Interviewer: The target is a MarR family winged helix-turn-helix transcriptional regulator from Pseudomonas, possibly just one domain of it.

Target sequence: MAEAVVGHNLTTVEFRMLYVLANGVAVTPTQCSRSLNITMSTVSNIIGRLEDKGCIIRRRDQPDRRKITLEPSDLGLEIFELVQNKLCRLWERGLTDLGPRL

Starting minibinder: SEDDRRAAEVSARIVREHRASVPPGDEPAHSPVALFNHVVAMLRAAGDHEMEDRFFDFAFSLARNQ

Designer: All structures and binding changes here are computational predictions, with no measurement to confirm them.

Interviewer: The first variant is A12K+F58Y. What do those binder residues touch?

Designer: Ala12 rests on target Leu95, and Phe58 on target Leu87. With the substitutions, predicted affinity is higher, so this becomes the parent sequence. The binder shifts, bringing Tyr58 against target Trp91. Lys12 lies along target Leu95 and Leu98 and forms a salt bridge with Asp97. Lysine's greasy stem and charged tip may suit that mixed surface, though either substitution could be responsible.

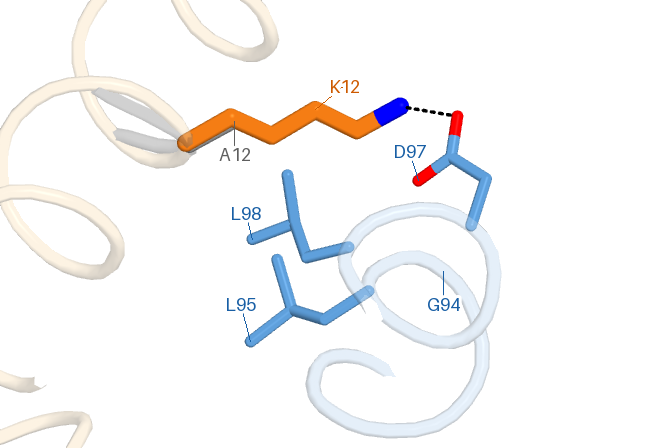
A12K near target Leu95, Asp97 and Leu98, with the old binder overlaid on the new pose (old side chain gray, new orange, target blue). Dashes in these pictures mark polar contacts in a single prediction; the description keeps to bonds found in a majority of the models.

Interviewer: What about D53Y+F56V?

Designer: Binder Asp53 pairs with target Arg16, while Phe56 contacts target Phe15, Arg16 and Tyr19. The predicted effect is negative. In a shifted pose, Tyr53 spreads over target Arg16, Tyr19, Val20 and Ser35, and Val56 loses Arg16. The added surface probably cannot repay losing a salt bridge and an aromatic ring.

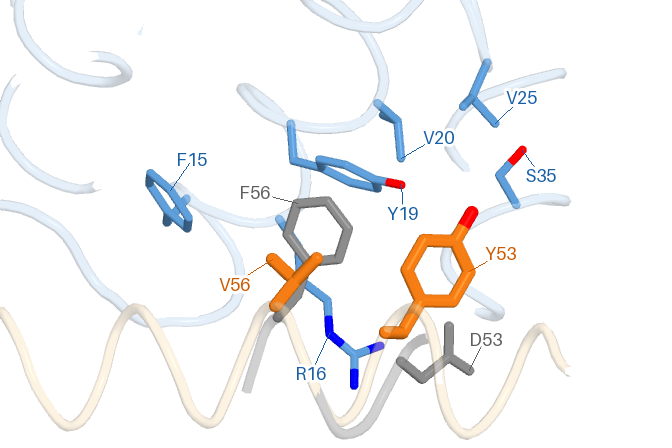
D53Y+F56V near target Phe15, Arg16 and Tyr19, with the old binder overlaid on the new pose.

Interviewer: And F36Y+A63E?

Designer: Binder Phe36 sits against target Cys88 and Trp91; Ala63 grazes target Val5 and Leu90. Predicted affinity is lower. Tyr36 adds target Tyr19 and Glu63 forms a salt bridge with target Lys86, so these contacts don't explain the drop. Putting polar groups beside hydrophobic surface may cost more than it returns.

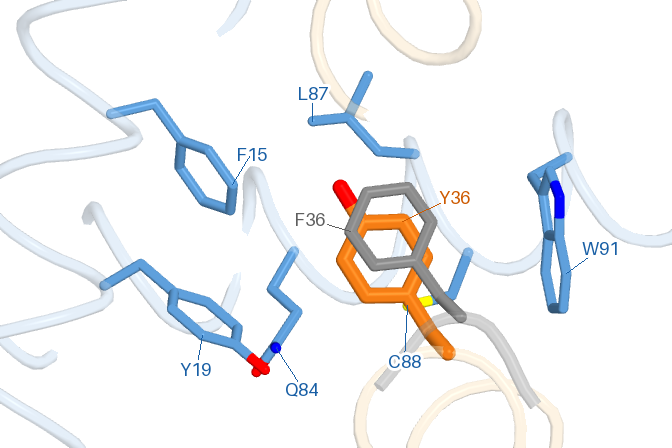
F36Y beside target Tyr19, Cys88 and Trp91.

Interviewer: How does E9L+N37D+E52L+R54L fare?

Designer: Binder Asn37 hydrogen-bonds to target Tyr19, and Glu52 pairs with target Arg16. Glu9 and Arg54 have no steady partner. The predicted effect is positive, making this the parent sequence. Asp37 keeps the hydrogen bond, Leu9 and Leu52 only brush the target, and Leu54 stays clear. Elsewhere, binder Arg19 gains a salt bridge with target Glu92, and binder Lys12 bonds to the backbone of target Gly99. Those gains may help, but no single substitution can be credited.

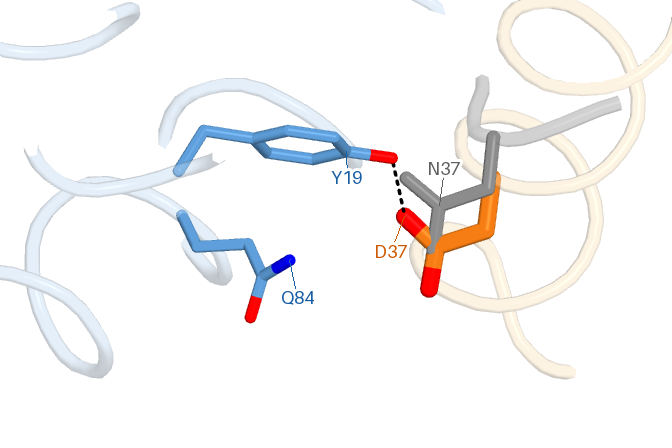
N37D beside target Tyr19 and Gln84.

Interviewer: What happens with A59E+F60N?

Designer: Binder Ala59 meets target Leu87 and Trp91, and Phe60 covers target Thr11, Thr12, Phe15 and Leu87. Predicted affinity is far lower, and no reliable pose emerges. This largely hydrophobic patch probably cannot compensate polar side chains for the water they give up.

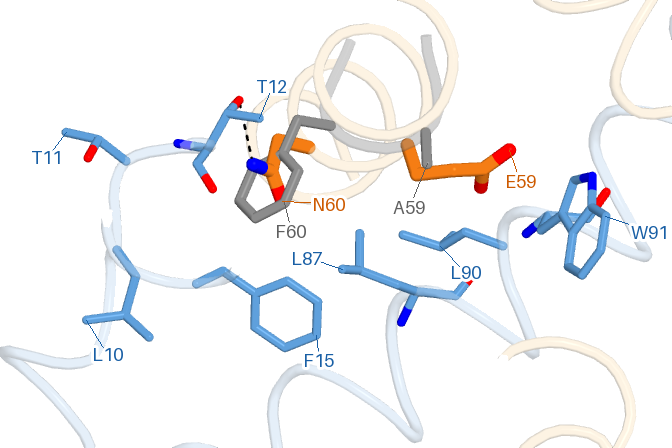
A59E+F60N near target Phe15, Leu87 and Trp91.

Interviewer: Take L9Q+V33F+R44M+F55I.

Designer: Binder Val33 contacts target Gln84, Asn85 and Cys88, and Phe55 leans on target Trp91. Leu9 and Arg44 make only glancing contact. The predicted effect is strongly negative, leaving the binder's placement uncertain. A ring at 33 might crowd the target helix, but four simultaneous changes obscure the cause.

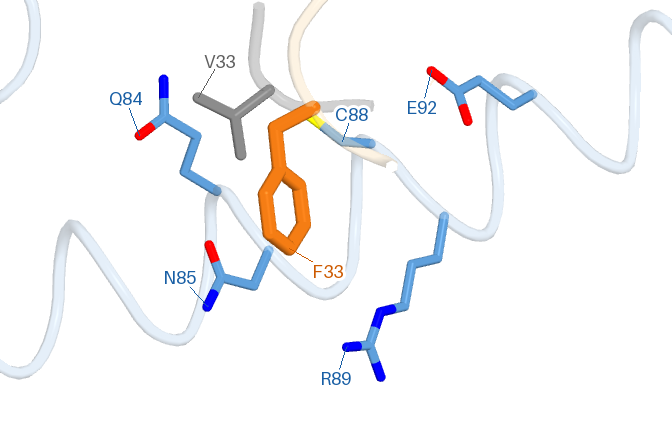
V33F near target Gln84, Asn85 and Cys88.

Interviewer: What of K12I+V39A+F56Q+R64Q?

Designer: Binder Lys12 touches target Leu95 and bonds to the Gly99 backbone. Val39 meets target Trp91, Phe56 meets target Phe15 and Arg16, and Arg64 skims target Thr12. Predicted affinity is much lower, with no dependable pose. Isoleucine cannot supply that hydrogen bond, and the changes at 39 and 56 remove hydrophobic surface, so several losses may add up.

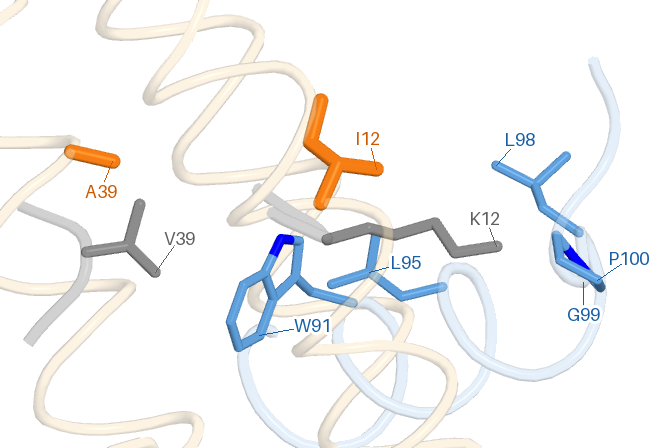
K12I+V39A overlaid on the parent's pose, near target Trp91, Leu95 and Gly99.

Interviewer: And V22N+Y58F?

Designer: Binder Val22 lies in a loop with no steady target contact, while Tyr58 touches target Trp91. Predicted affinity comes out higher, and this is the new parent sequence. Asn22 stays off the target, but Phe58 reaches target Trp91, Leu95 and Leu98. Without the hydroxyl, the ring may settle better among the leucines, although Asn22 could contribute indirectly.

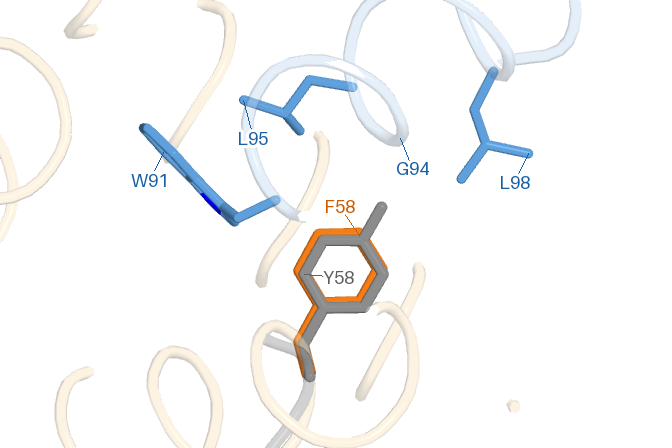
Y58F beside target Trp91, Leu95 and Leu98.

Interviewer: What does P32L+F56R do?

Designer: Binder Pro32 nestles against target Cys88, Arg89 and Glu92, and Phe56 against target Phe15 and Arg16. The predicted effect is large and negative, and the complex has no trustworthy arrangement. Arg56 would put positive charge beside target Arg16, and losing proline may disturb the start of the binder's second helix.

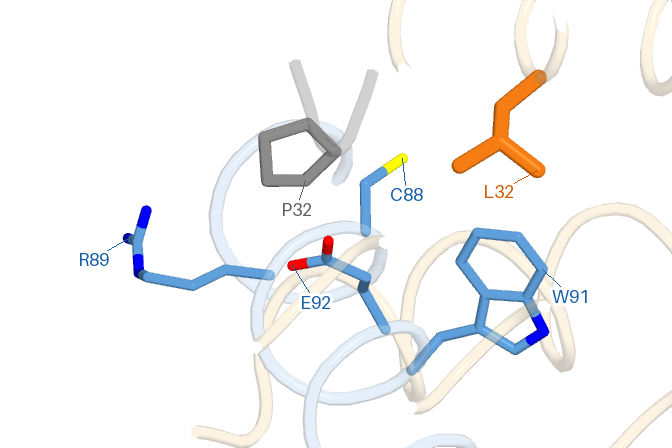
P32L overlaid on the parent's pose, near target Cys88, Arg89 and Glu92.

Interviewer: Consider R5K+L35G.

Designer: Binder Arg5 just reaches target Leu102, while Leu35 presses on target Trp91 and Glu92. Here predicted affinity is far lower. Lys5 has no steady partner, and Gly35 hardly meets Trp91. Glycine is the likelier cause, since it removes a packing side chain and tends to destabilize helices.

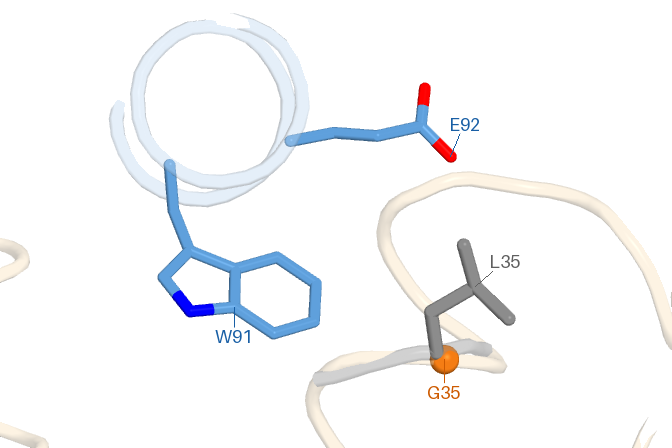
L35G beside target Trp91 and Glu92.

Interviewer: How about V33R+D37E+V39P+F56M?

Designer: Binder Val33 contacts target Gln84 and Cys88, and Asp37 bonds to target Tyr19. Val39 touches target Trp91, and Phe56 target Phe15 and Arg16. The predicted effect is sharply negative, with no convincing pose. Proline could break the binder's second helix, though the other three substitutions also alter contact positions.

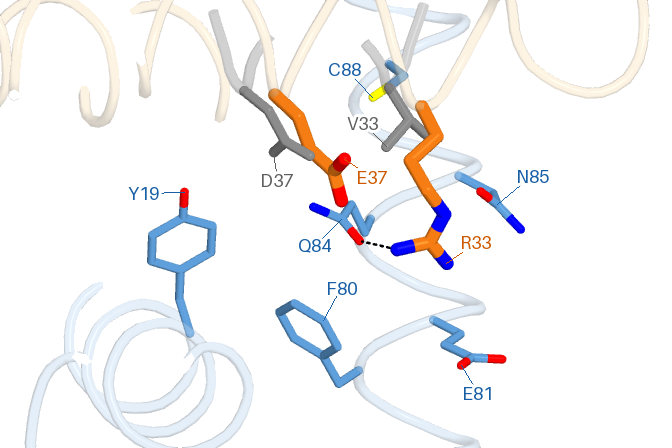
V33R+D37E near target Tyr19, Gln84 and Cys88.

Interviewer: And P28E+L43I?

Designer: Neither binder residue, Pro28 in a loop or Leu43 in the second helix, steadily touches the target. Predicted affinity is essentially unchanged, so the parent sequence stays. The replacements also keep clear, which probably explains the tolerance.

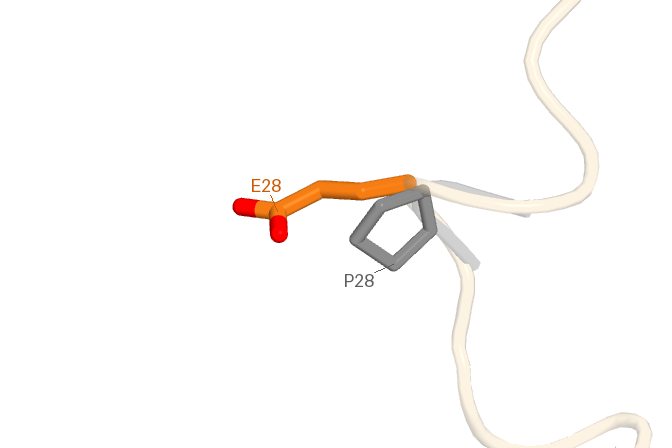
P28E, with no target residue close enough to be drawn.

Interviewer: Where does F55L+L62Q lead?

Designer: Binder Phe55 and Leu62 both touch target Trp91, and Leu62 also meets target Gly94. The predicted effect is neutral. Leu55 keeps Trp91, while Gln62 lies against target Leu90 and Gly94. Position 55 apparently needs no aromatic ring, and 62 may be exposed enough to accept an amide.

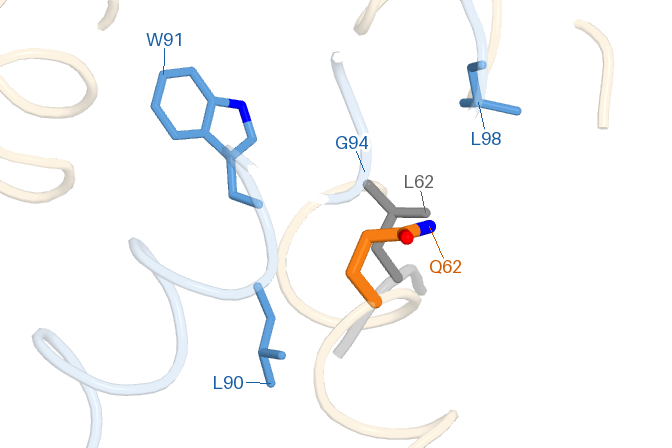
L62Q near target Leu90, Trp91 and Gly94.

Interviewer: What about L9W+R44N?

Designer: Binder Leu9 brushes target Leu102, and Arg44 hydrogen-bonds to target Ser35. Predicted affinity stays about level. Trp9 contacts target Pro100 and Leu102, while Asn44 loses touch. Either the gain and loss cancel, or these peripheral contacts matter little.

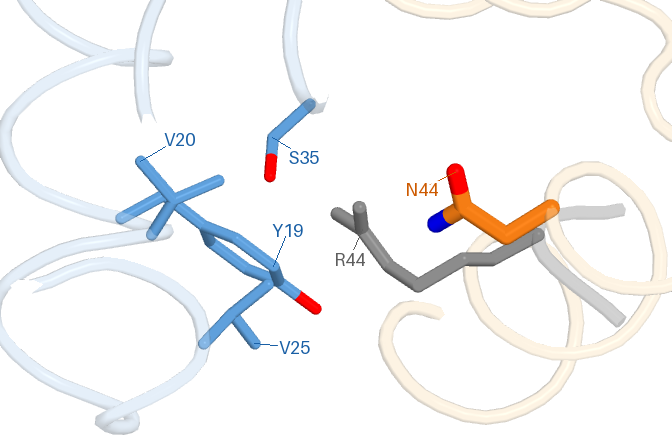
R44N near target Val25 and Ser35.

Interviewer: And F58Y+A59L?

Designer: Binder Phe58 spans target Trp91, Leu95 and Leu98; Ala59 touches target Leu87 and Trp91. There is no clear predicted effect. Tyr58 merely grazes Trp91, while Leu59 keeps both partners. The larger leucine may offset the lost ring contacts, or phenylalanine's advantage at 58 may be modest.

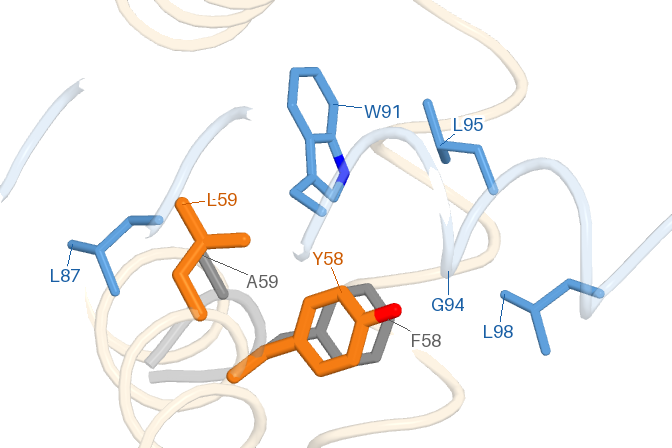
F58Y+A59L near target Leu87, Trp91 and Leu95.

Interviewer: How does V33I+L52I compare?

Designer: Binder Val33 sits on target Gln84 and Cys88, and Leu52 skims target Arg16. Predicted affinity is about the same. Ile33 adds target Asn85, and Ile52 stays marginal. Both swaps preserve the chemistry, which probably keeps the fit intact.

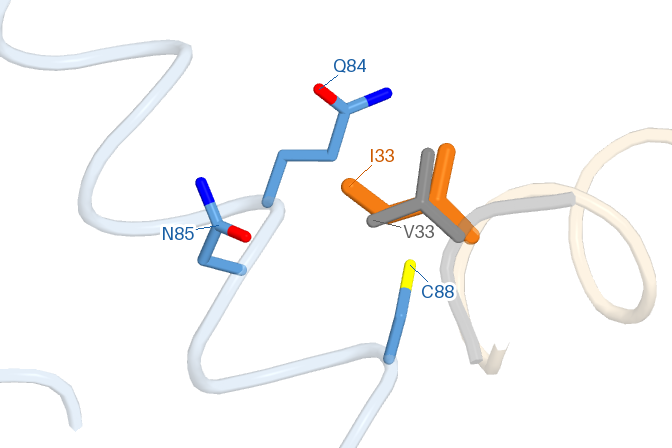
V33I beside target Gln84, Asn85 and Cys88.

Interviewer: What comes of R44L+D57E?

Designer: Binder Arg44 bonds to target Ser35, and Asp57 lightly touches target Thr12. The predicted effect is negligible. Leu44 rests on target Val25 and Ser35, and Glu57 has no steady contact. Again, the hydrogen bond at 44 looks dispensable.

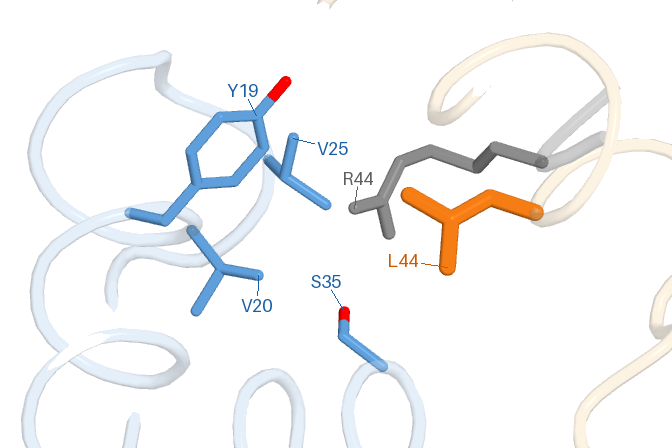
R44L beside target Val25 and Ser35.

Interviewer: And F36I+R44A?

Designer: Binder Phe36 sits among target Tyr19, Leu87, Cys88 and Trp91, while Arg44 bonds to target Ser35. Predicted affinity is far lower, and no pose can be trusted. Since variants with asparagine or leucine at 44 hold level, suspicion falls on Ile36, whose short, branched shape may not fill the ring's space.

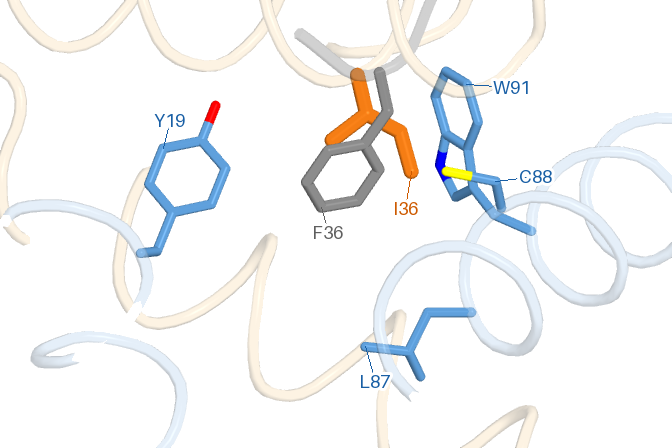
F36I among target Tyr19, Leu87, Cys88 and Trp91.

Interviewer: What about F36M+L62F?

Designer: Binder Phe36 has those same partners, and Leu62 touches target Trp91 and Gly94. The predicted effect is strongly negative. Met36 keeps the others but loses target Tyr19, while Phe62 adds target Leu90. Flexible methionine may fill the pocket poorly, although the added bulk at 62 could also hurt.

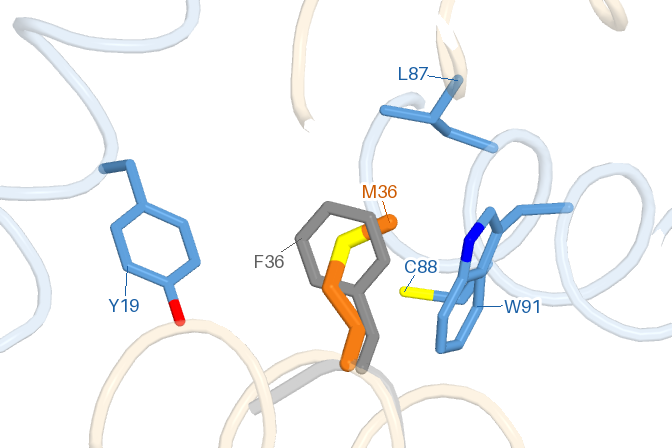
F36M among target Tyr19, Leu87, Cys88 and Trp91.

Interviewer: Which design is best overall?

Designer: The parent sequence established by V22N+Y58F. Relative to the start it carries E9L+A12K+V22N+N37D+E52L+R54L, with position 58 back to phenylalanine. Its predicted affinity is far higher, and its interface is modelled with confidence.

Final sequence: SEDDRRAALVSKRIVREHRASNPPGDEPAHSPVALFDHVVAMLRAAGDHEMLDLFFDFAFSLARNQ

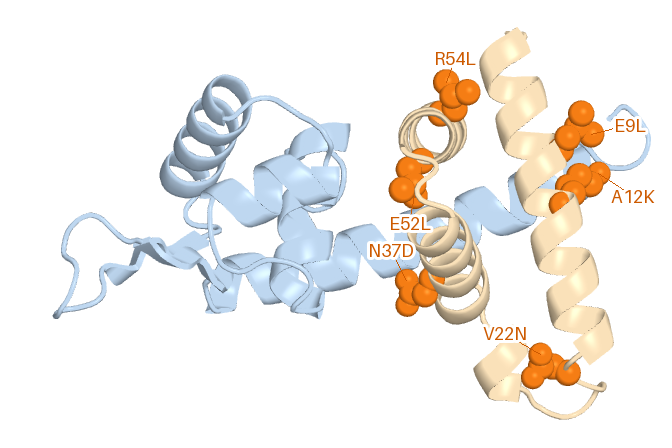
The final complex, with the target pale blue, the binder pale orange and side chains that differ from the start as orange spheres.

Interviewer: So what does this target want from a binder?

Designer: The predictions favor hydrophobic cover around target Trp91 and Leu87, extending to Phe15, Tyr19 and Leu95. Binder Phe36, Leu35, Val39, Phe56 and Phe60 supply much of it. Every variant replacing one of those has lower predicted affinity, though always with other substitutions alongside. Binder position 55 accepts phenylalanine or leucine, 58 leans toward phenylalanine, 59 takes alanine or leucine, and 33 takes valine or isoleucine beside Pro32.

Around that core, the predictions favor keeping binder Lys12 by the target Gly99 backbone, binder Arg19 with target Glu92, binder Asp37 with target Tyr19, and binder Asp53 with target Arg16. Binder positions 9, 28, 43 and 44 look more forgiving. The predictions argue against polar groups in the hydrophobic core, positive charge beside target Arg16, glycine or proline within the second helix, and giving up a well-seated phenylalanine for contacts elsewhere.